# Side-chain choices in a nanobody against HNE_0371

The target was HNE_0371, a nucleoid-associated protein from Hyphomonas neptunium, and the binder was a nanobody. All structures and binding effects described here came from prediction, not experiment.

Target sequence: MKDLAQIMQQAQAMQAKMAEVQQKIENTEADGVAGAGLVRVKLRGKGELISVTIDKSLMGDDPEIVEDLIKAAHSDARKRLDQAMEDAMKTATAGFGGMLPGFKLPF

Starting nanobody: EVQLVESGGGLVQPGGSLRLSCAASGYTSSFDFMGWYRQAPGKGREFVAAIFKYNKLLYADSVKGRFTISRDNSKNTVYLQMNSLRAEDTAVYYCAAWYLEDSSYEYWGQGTQVTVSS

In silico complex, binder last:
Amino acid sequence: MKDLAQIMQQAQAMQAKMAEVQQKIENTEADGVAGAGLVRVKLRGKGELISVTIDKSLMGDDPEIVEDLIKAAHSDARKRLDQAMEDAMKTATAGFGGMLPGFKLPF
Amino acid sequence: EVQLVESGGGLVQPGGSLRLSCAASGYTSSFDFMGWYRQAPGKGREFVAAIFKYNKLLYADSVKGRFTISRDNSKNTVYLQMNSLRAEDTAVYYCAAWYLEDSSYEYWGQGTQVTVSS
Repeated sequence: MKDLAQIMQQAQAMQAKMAEVQQKIENTEADGVAGAGLVRVKLRGKGELISVTIDKSLMGDDPEIVEDLIKAAHSDARKRLDQAMEDAMKTATAGFGGMLPGFKLPF
Repeated sequence: EVQLVESGGGLVQPGGSLRLSCAASGYTSSFDFMGWYRQAPGKGREFVAAIFKYNKLLYADSVKGRFTISRDNSKNTVYLQMNSLRAEDTAVYYCAAWYLEDSSYEYWGQGTQVTVSS
């Protein structure tokens, strides 16, 4: 018979691990590029836009071109961020499979 | 397989002209963006000119008024007309293309040498 202290210790360990996973996700970053480097976008965590870099040659011309390149770079960054977050979750949760029978992580 | 093939490079005197071509081959749809980049000896690759869908044009400041980019609507071919060439235009010129929806797939040609010298 597991005593209450063992149950509480397992719950606290799980809560600490989930907090660690959340922090790792929030700190994950990715870059995206468009136009062979004419525009670069960096995203963090849940999609925070960290920076946009625009090549000088794009200044003073049709704004639609810059706008489309920013959207494409953001899409690329979003894809790479999603992959990086997926990889981070897999690594961070690798030990969970043996903790409780039938436990399924929310991700 | 999609391939970009440049042609039209060569040796020319200062003040002269050249016309570069970039032909796309293989099974392709229209690219969202096709353009020219160049790399001079000992320097990084720099943007030269591009044509965007709906015929929107971009030029680097260093080539405005001297270079003209255009497209043959009946072919997947982009041209770069280079006039009033200068020694600093000497470089390997690369054609590049991509789709904005999937910028992870960039297509580059092999490069064609342009040399401006007496």

Numbering runs sequentially along each chain, without an antibody numbering scheme. The target's site combined small residues around a loop (V33, A34, G35, A36), hydrophobic side chains (L38, L58, I65, L69, A72) and acidic ones (D61, D62, D68, D76). The nanobody's framework covered target A36 and L38, CDR2 lay against I65, and CDR3 reached from the loop to the helix bearing A72. Each trial was compared with the template, the best design up to that point. Substitutions always refer to the nanobody.

## CDR3 along the target helix, with neighbors in CDR2

Trial 1 combined L57M with L100R and left predicted binding essentially unchanged. L57 had only grazed target I65, and methionine found no steady partner. L100 had packed against target D68 and A72, whereas arginine merely brushed D68, forming no salt bridge despite its charge. Nanobody W98 picked up target A72, possibly compensating. The template stayed.

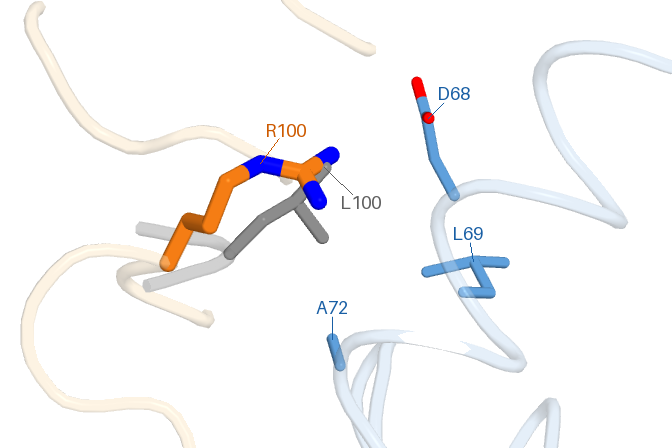
L100R near target D68, L69 and A72, with the old side chain gray, the new one orange and target residues blue. The close-ups each come from a single predicted structure, whose polar contacts are dashed; the description keeps to bonds found in a majority of the models.

In trial 2, S104G with E106A was computed to be favorable, and the pair entered the template. S104 gave up a hydrogen bond to target D76, leaving glycine in light contact with V33, D76 and R80. Alanine touched target A36 less than E106 had. Reduced contact does not explain a gain, although removing a carboxylate near an acidic site, or freeing the CDR3 backbone, may have helped.

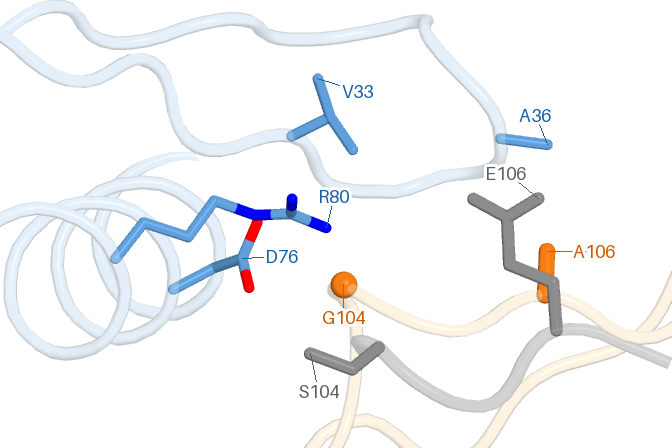
S104G and E106A with target V33, A36, D76 and R80.

Trial 3, F52L with L100Y, was neutral in the calculation and was not retained. Leucine at 52 kept target I65 but lost the contact that phenylalanine had made with L69. Tyrosine at 100 covered target D68 and A72 just as leucine had, so its ring found no new partner.

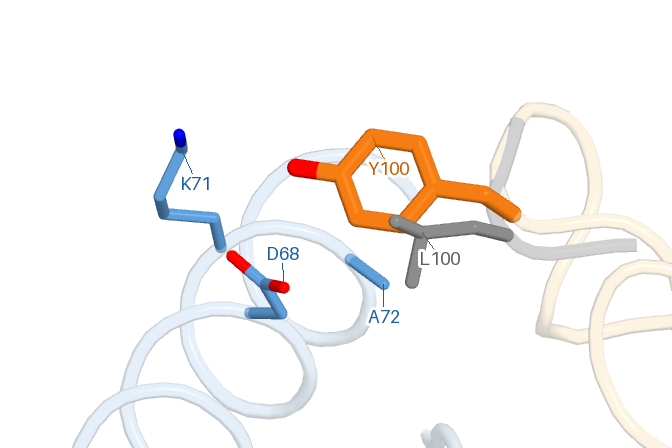
L100Y beside target D68, K71 and A72.

Trial 4 introduced L58M and S103M, which were strongly disfavored by the calculation. In the template, nanobody L58 packed on target L58 and D61, while S103 hydrogen-bonded to the backbone of target V33 and A72. The variant could not be placed reliably on the target. A long methionine might not fit where serine nestled against backbone, but either substitution could have been responsible.

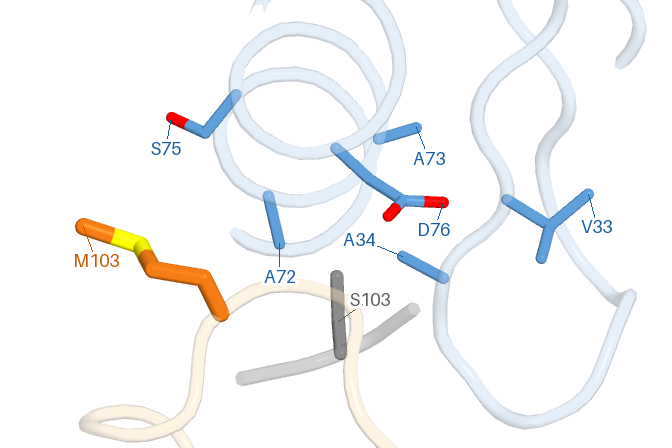
S103M among target V33, A34, A72, S75 and D76.

## CDR2 and the bases of the loops

L58S with Y59Q, in trial 5, gave about the same predicted binding, so the template was unchanged. Serine exchanged leucine's packing for hydrogen bonds to target D61 and the backbone of S57. Residue 59 only skimmed target S57 in either form. Polar bonds apparently could stand in for hydrophobic contact at this edge of the site.

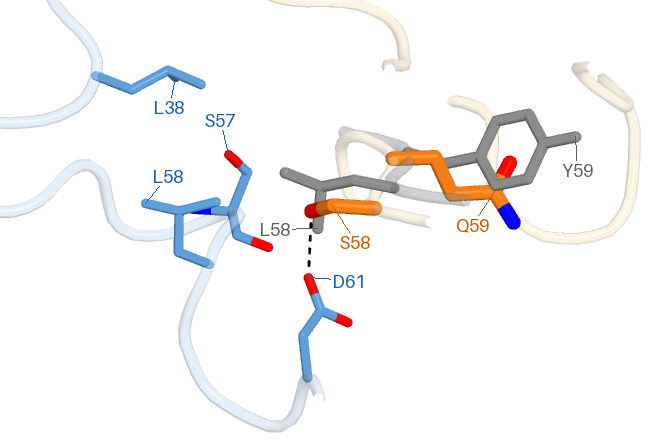
L58S and Y59Q with target L38, S57, L58 and D61.

Trial 6 paired F52L with A96Y and produced a much poorer predicted binder. F52 had rested on target I65 and L69, and A96 had no steady contact; the variant had no dependable binding geometry. Because F52L had been tolerated in trial 3, suspicion fell on the bulky tyrosine at the base of CDR3.

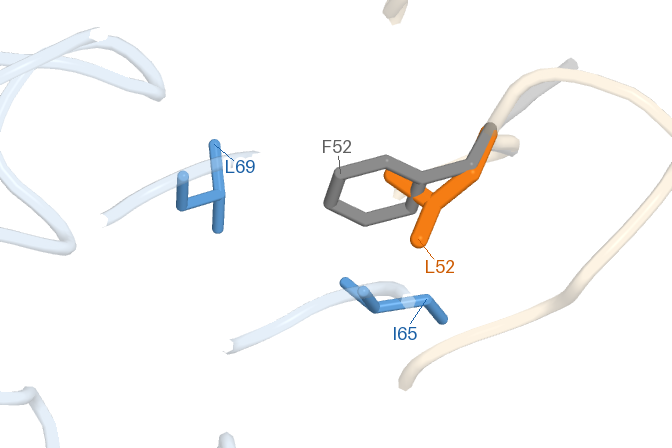
F52L near target I65 and L69, with the variant laid onto the earlier design's pose.

In trial 7, L58P with A96Y was computed to be highly unfavorable. Again no convincing complex emerged to compare with nanobody L58's packing on target L58 and D61. Proline lacks a backbone NH and can disturb a strand, but the presence of A96Y left its own effect unresolved.

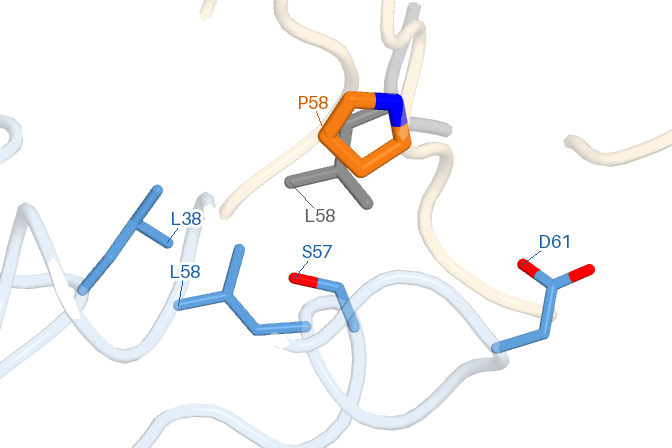
L58P near target L38, S57, L58 and D61.

## CDR3 near the target's charged side chains

Trial 8 tested L100Y with S103E, and the calculation showed no real preference. Tyrosine again preserved the packing on target D68 and A72. Glutamate abandoned serine's bonds to the target backbone for a hydrogen bond to S75 and a salt bridge with K79, but it also approached the like-charged D76. Attraction and repulsion may have canceled, and neither substitution was kept.

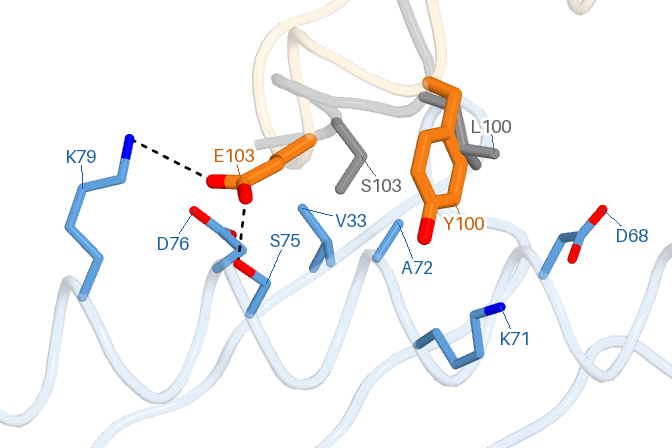
S103E and L100Y with target V33, D68, A72, S75, D76 and K79.

## CDR1 and CDR2 around the hydrophobic patch

Trial 9, F33L with F52W, yielded a better predicted binder and became the template. F33 had made only glancing contact with target G35 and L38, whereas leucine packed on both. Tryptophan retained target I65 and L69 and extended to D68. Nanobody K56 gained a salt bridge with target D61, while S103 shifted from target V33 and A34 toward D76. A compact side chain by the loop and a broader ring on the helix plausibly fitted better, though their contributions were not separated.

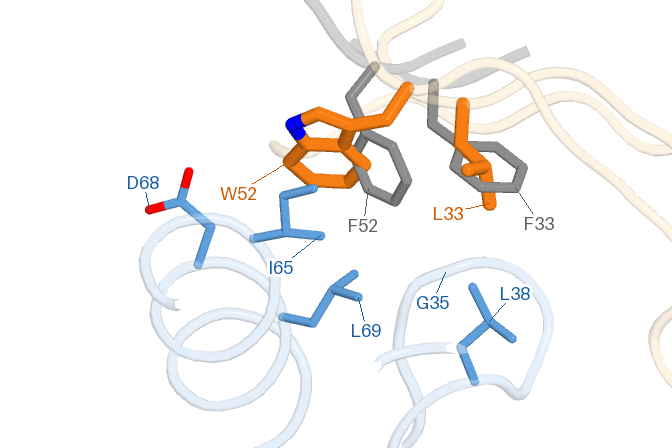
F52W and F33L against target G35, L38, I65, D68 and L69.

K56R with S103I was disfavored by the calculation in trial 10. Arginine preserved lysine's salt bridge to target D61 and its contact with I65, while other packing moved from D61 to D62. Isoleucine added target S75 to serine's contact with D76. These contacts did not clearly explain the decline, so the template stood.

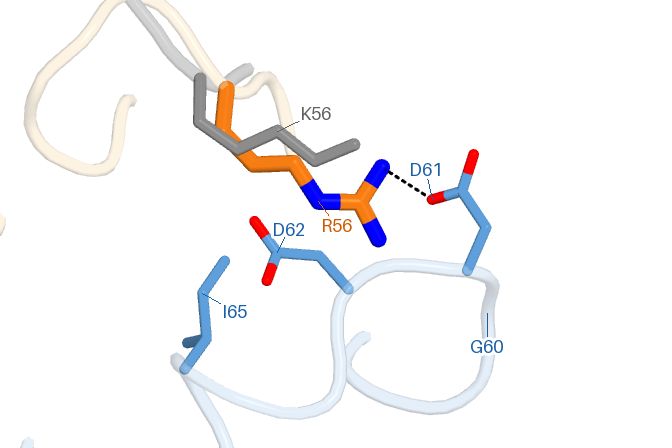
K56R beside target G60, D61, D62 and I65.

Trial 11 brought together L58F and S103N and gave a far poorer predicted binder. Phenylalanine spread from target L58 onto S57 and I65, and asparagine traded packing on target D76 for a hydrogen bond to S75. Meanwhile nanobody K56 lost its salt bridge with target D61. The ring may have gained contact at its neighbor's expense.

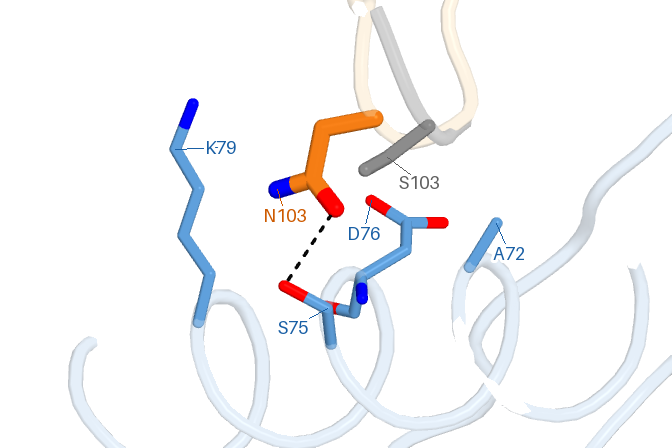
S103N near target A72, S75, D76 and K79.

In trial 12, L33Y with A106I was computed to be very unfavorable. Tyrosine lost leucine's hold on target G35 and L38, and isoleucine only brushed target A36, where alanine had packed. Nanobody K56 switched from target D61 to D62, and W52 gained a hydrogen bond to target D68. Both larger side chains made less contact, suggesting that the binder had shifted to accommodate them.

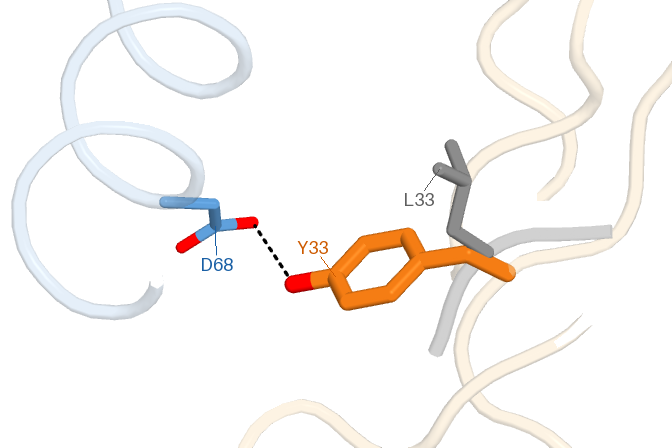
L33Y and target D68, with the old binder laid onto the new pose.

The calculation strongly disfavored L33F with K56L in trial 13. The restored phenylalanine had no steady contact, losing target G35 and L38. Leucine at 56 still packed on target I65 but could not replace lysine's salt bridge to D61. A new bridge from nanobody K53 to target D68 was evidently insufficient compensation.

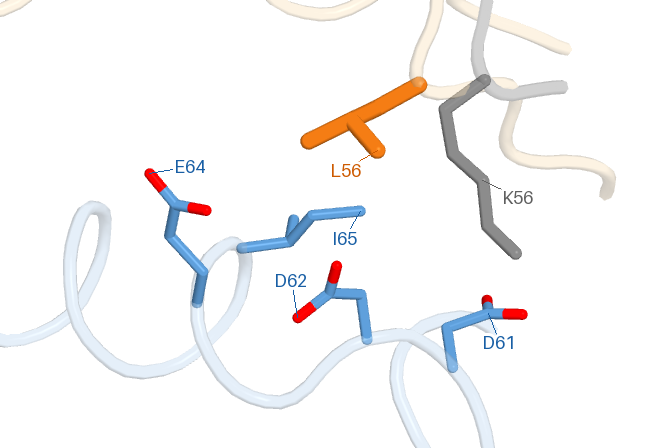
K56L beside target D61, D62, E64 and I65.

Trial 14, L33K with L58P, was a much poorer predicted binder. The leucines had packed on target G35 and L38 and on target L58, respectively, and without them no trustworthy complex was modelled. Burying a charge at 33 or constraining the backbone at 58 could each account for this.

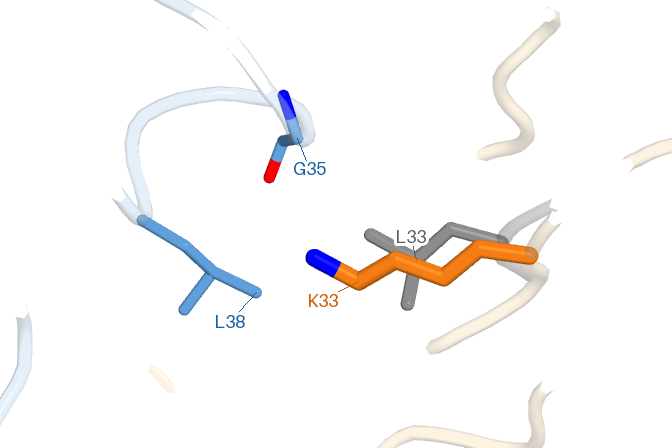
L33K near target G35 and L38, with the variant laid onto the earlier design's pose.

For trial 15, L33R with Y59H was computed to be markedly unfavorable. The variant's position on the target was uncertain. Y59 had scarcely reached target S57 and had tolerated glutamine earlier, so the likelier cause was a long, charged arginine replacing leucine against the uncharged target G35 and L38.

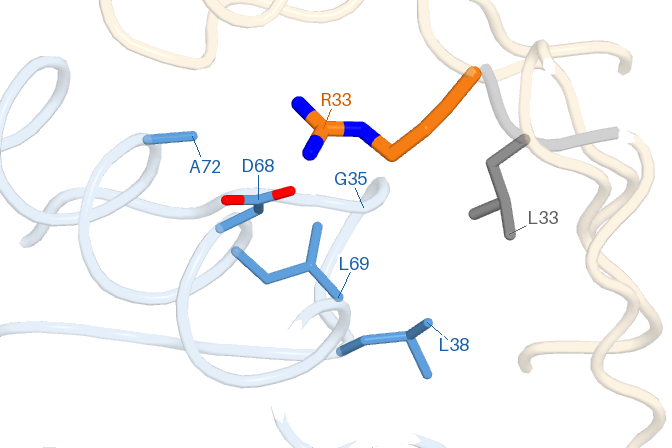
L33R among target G35, L38, D68, L69 and A72.

Trial 16 combined L33D and K56P, a pair heavily disfavored by the calculation. No reliable arrangement was found. Aspartate put a charge where leucine had met target G35 and L38, and proline removed the amine that paired with target D61. Either could have been costly.

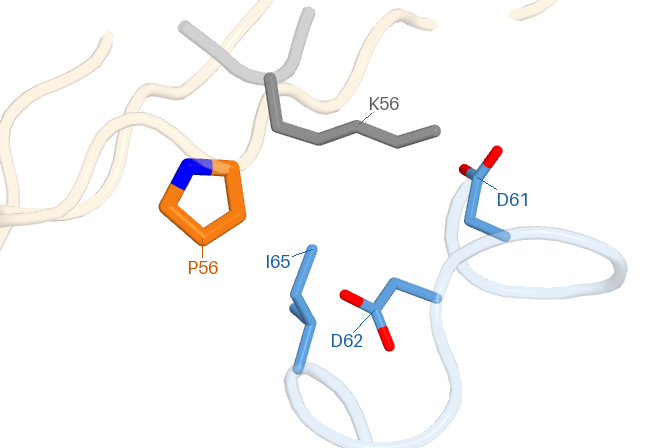
K56P near target D61, D62 and I65.

## CDR3 and its partners across the interface

In trial 17, S103V with G104E made a far poorer predicted binder. Valine added target A72 to the packing on D76. Glutamate formed a salt bridge with target K79, but the backbone hydrogen bond between G104 and target V33 disappeared. Glycine may have allowed a close approach worth more than an exposed ion pair.

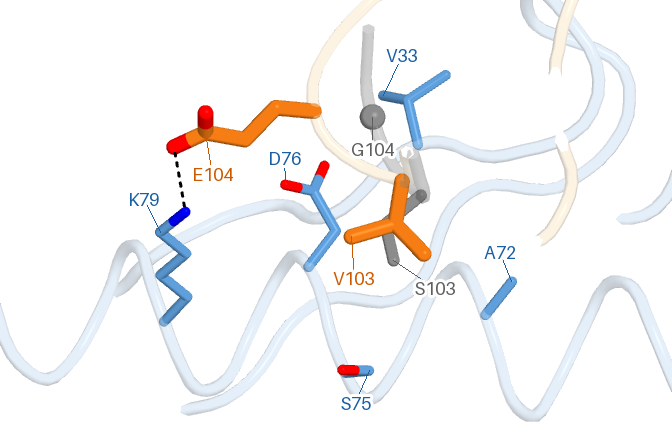
S103V and G104E with target V33, A72, S75, D76 and K79.

Trial 18, L33I with A96Y, was computed to be strongly unfavorable. L33 had packed on target G35 and L38, and A96 had just reached target A36; the variant could not be positioned with confidence. Every design carrying A96Y had behaved this way, suggesting too little room for tyrosine and leaving isoleucine's effect unknown.

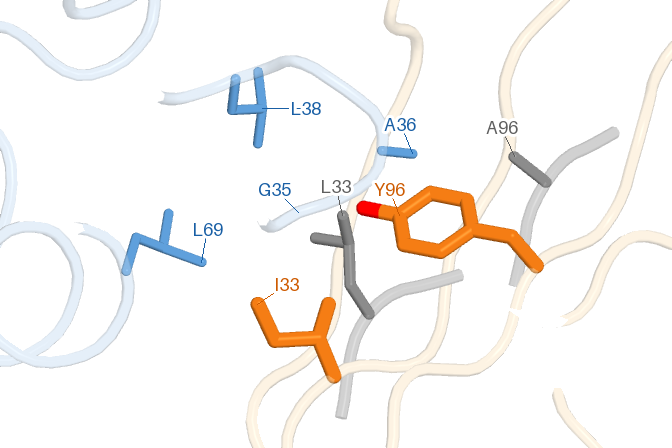
L33I and A96Y near target G35, A36, L38 and L69.

L58I with S103P was favored by the calculation in trial 19, and both were carried forward. Isoleucine extended from target L58 to S57 and I65, and proline packed on target A72 as well as D76. Nanobody L33 lost target L38, and L100 lost target D68. F58 and V103 had reached the same partners in disfavored designs, so contacts alone did not explain the gain. Isoleucine may have fitted without displacing K56, and proline may have steadied CDR3.

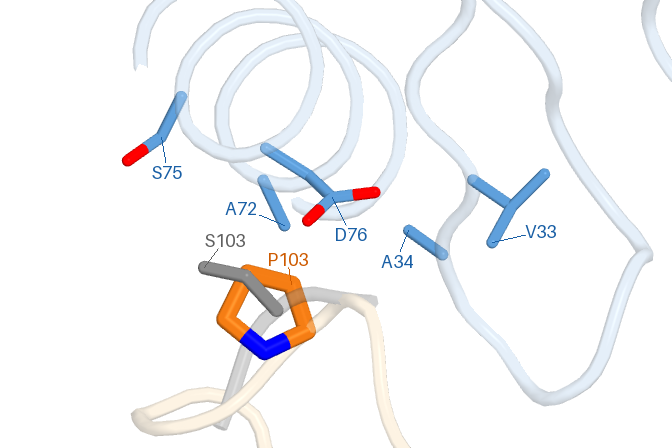
S103P among target V33, A34, A72, S75 and D76.

## What the target asks of a binder

The best design came from trial 19 and carried F33L, F52W, L58I, S103P, S104G and E106A. It was a far better predicted binder than the starting nanobody, although its modelled interface was only moderately confident.

Final nanobody: EVQLVESGGGLVQPGGSLRLSCAASGYTSSFDLMGWYRQAPGKGREFVAAIWKYNKLIYADSVKGRFTISRDNSKNTVYLQMNSLRAEDTAVYYCAAWYLEDPGYAYWGQGTQVTVSS

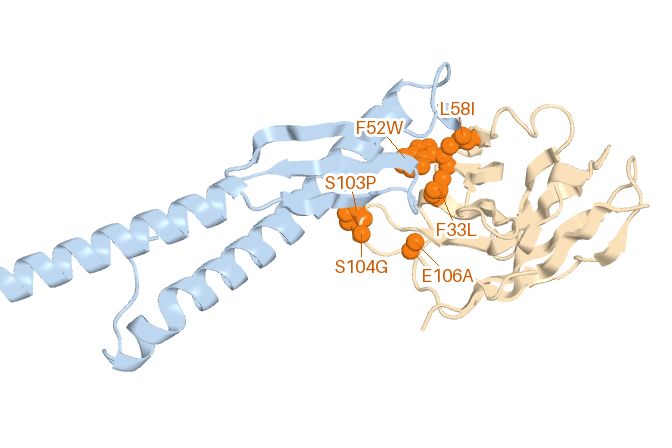
The final complex, with the target pale blue, the binder pale orange and side chains that differ from the start as orange spheres.

The predictions favored a close fit around the target's G35–A36 loop, with leucine at nanobody position 33 and alanine at 96 and 106. Nanobody Y37 hydrogen-bonded to that loop's backbone, while F47, W98 and W108 supplied aromatic packing on and around it. These four were never varied, so their importance was inferred from contacts alone.

Over target I65 and L69, the preferred design used a broad tryptophan at 52, flanked by isoleucine at 58. Lysines at 53 and 56 paired with target D68 and D61. In CDR3, the predictions favored proline at 103 against target A72 and D76, followed by glycine, while position 100 tolerated several side chains.

The calculations argued against tyrosine at 96, charged residues or a return to aromatics at 33, proline at 58, and replacing K56 or G104. Since substitutions always came in pairs, these warnings remain inferences. Additional contacts or salt bridges were not enough by themselves to improve predicted binding.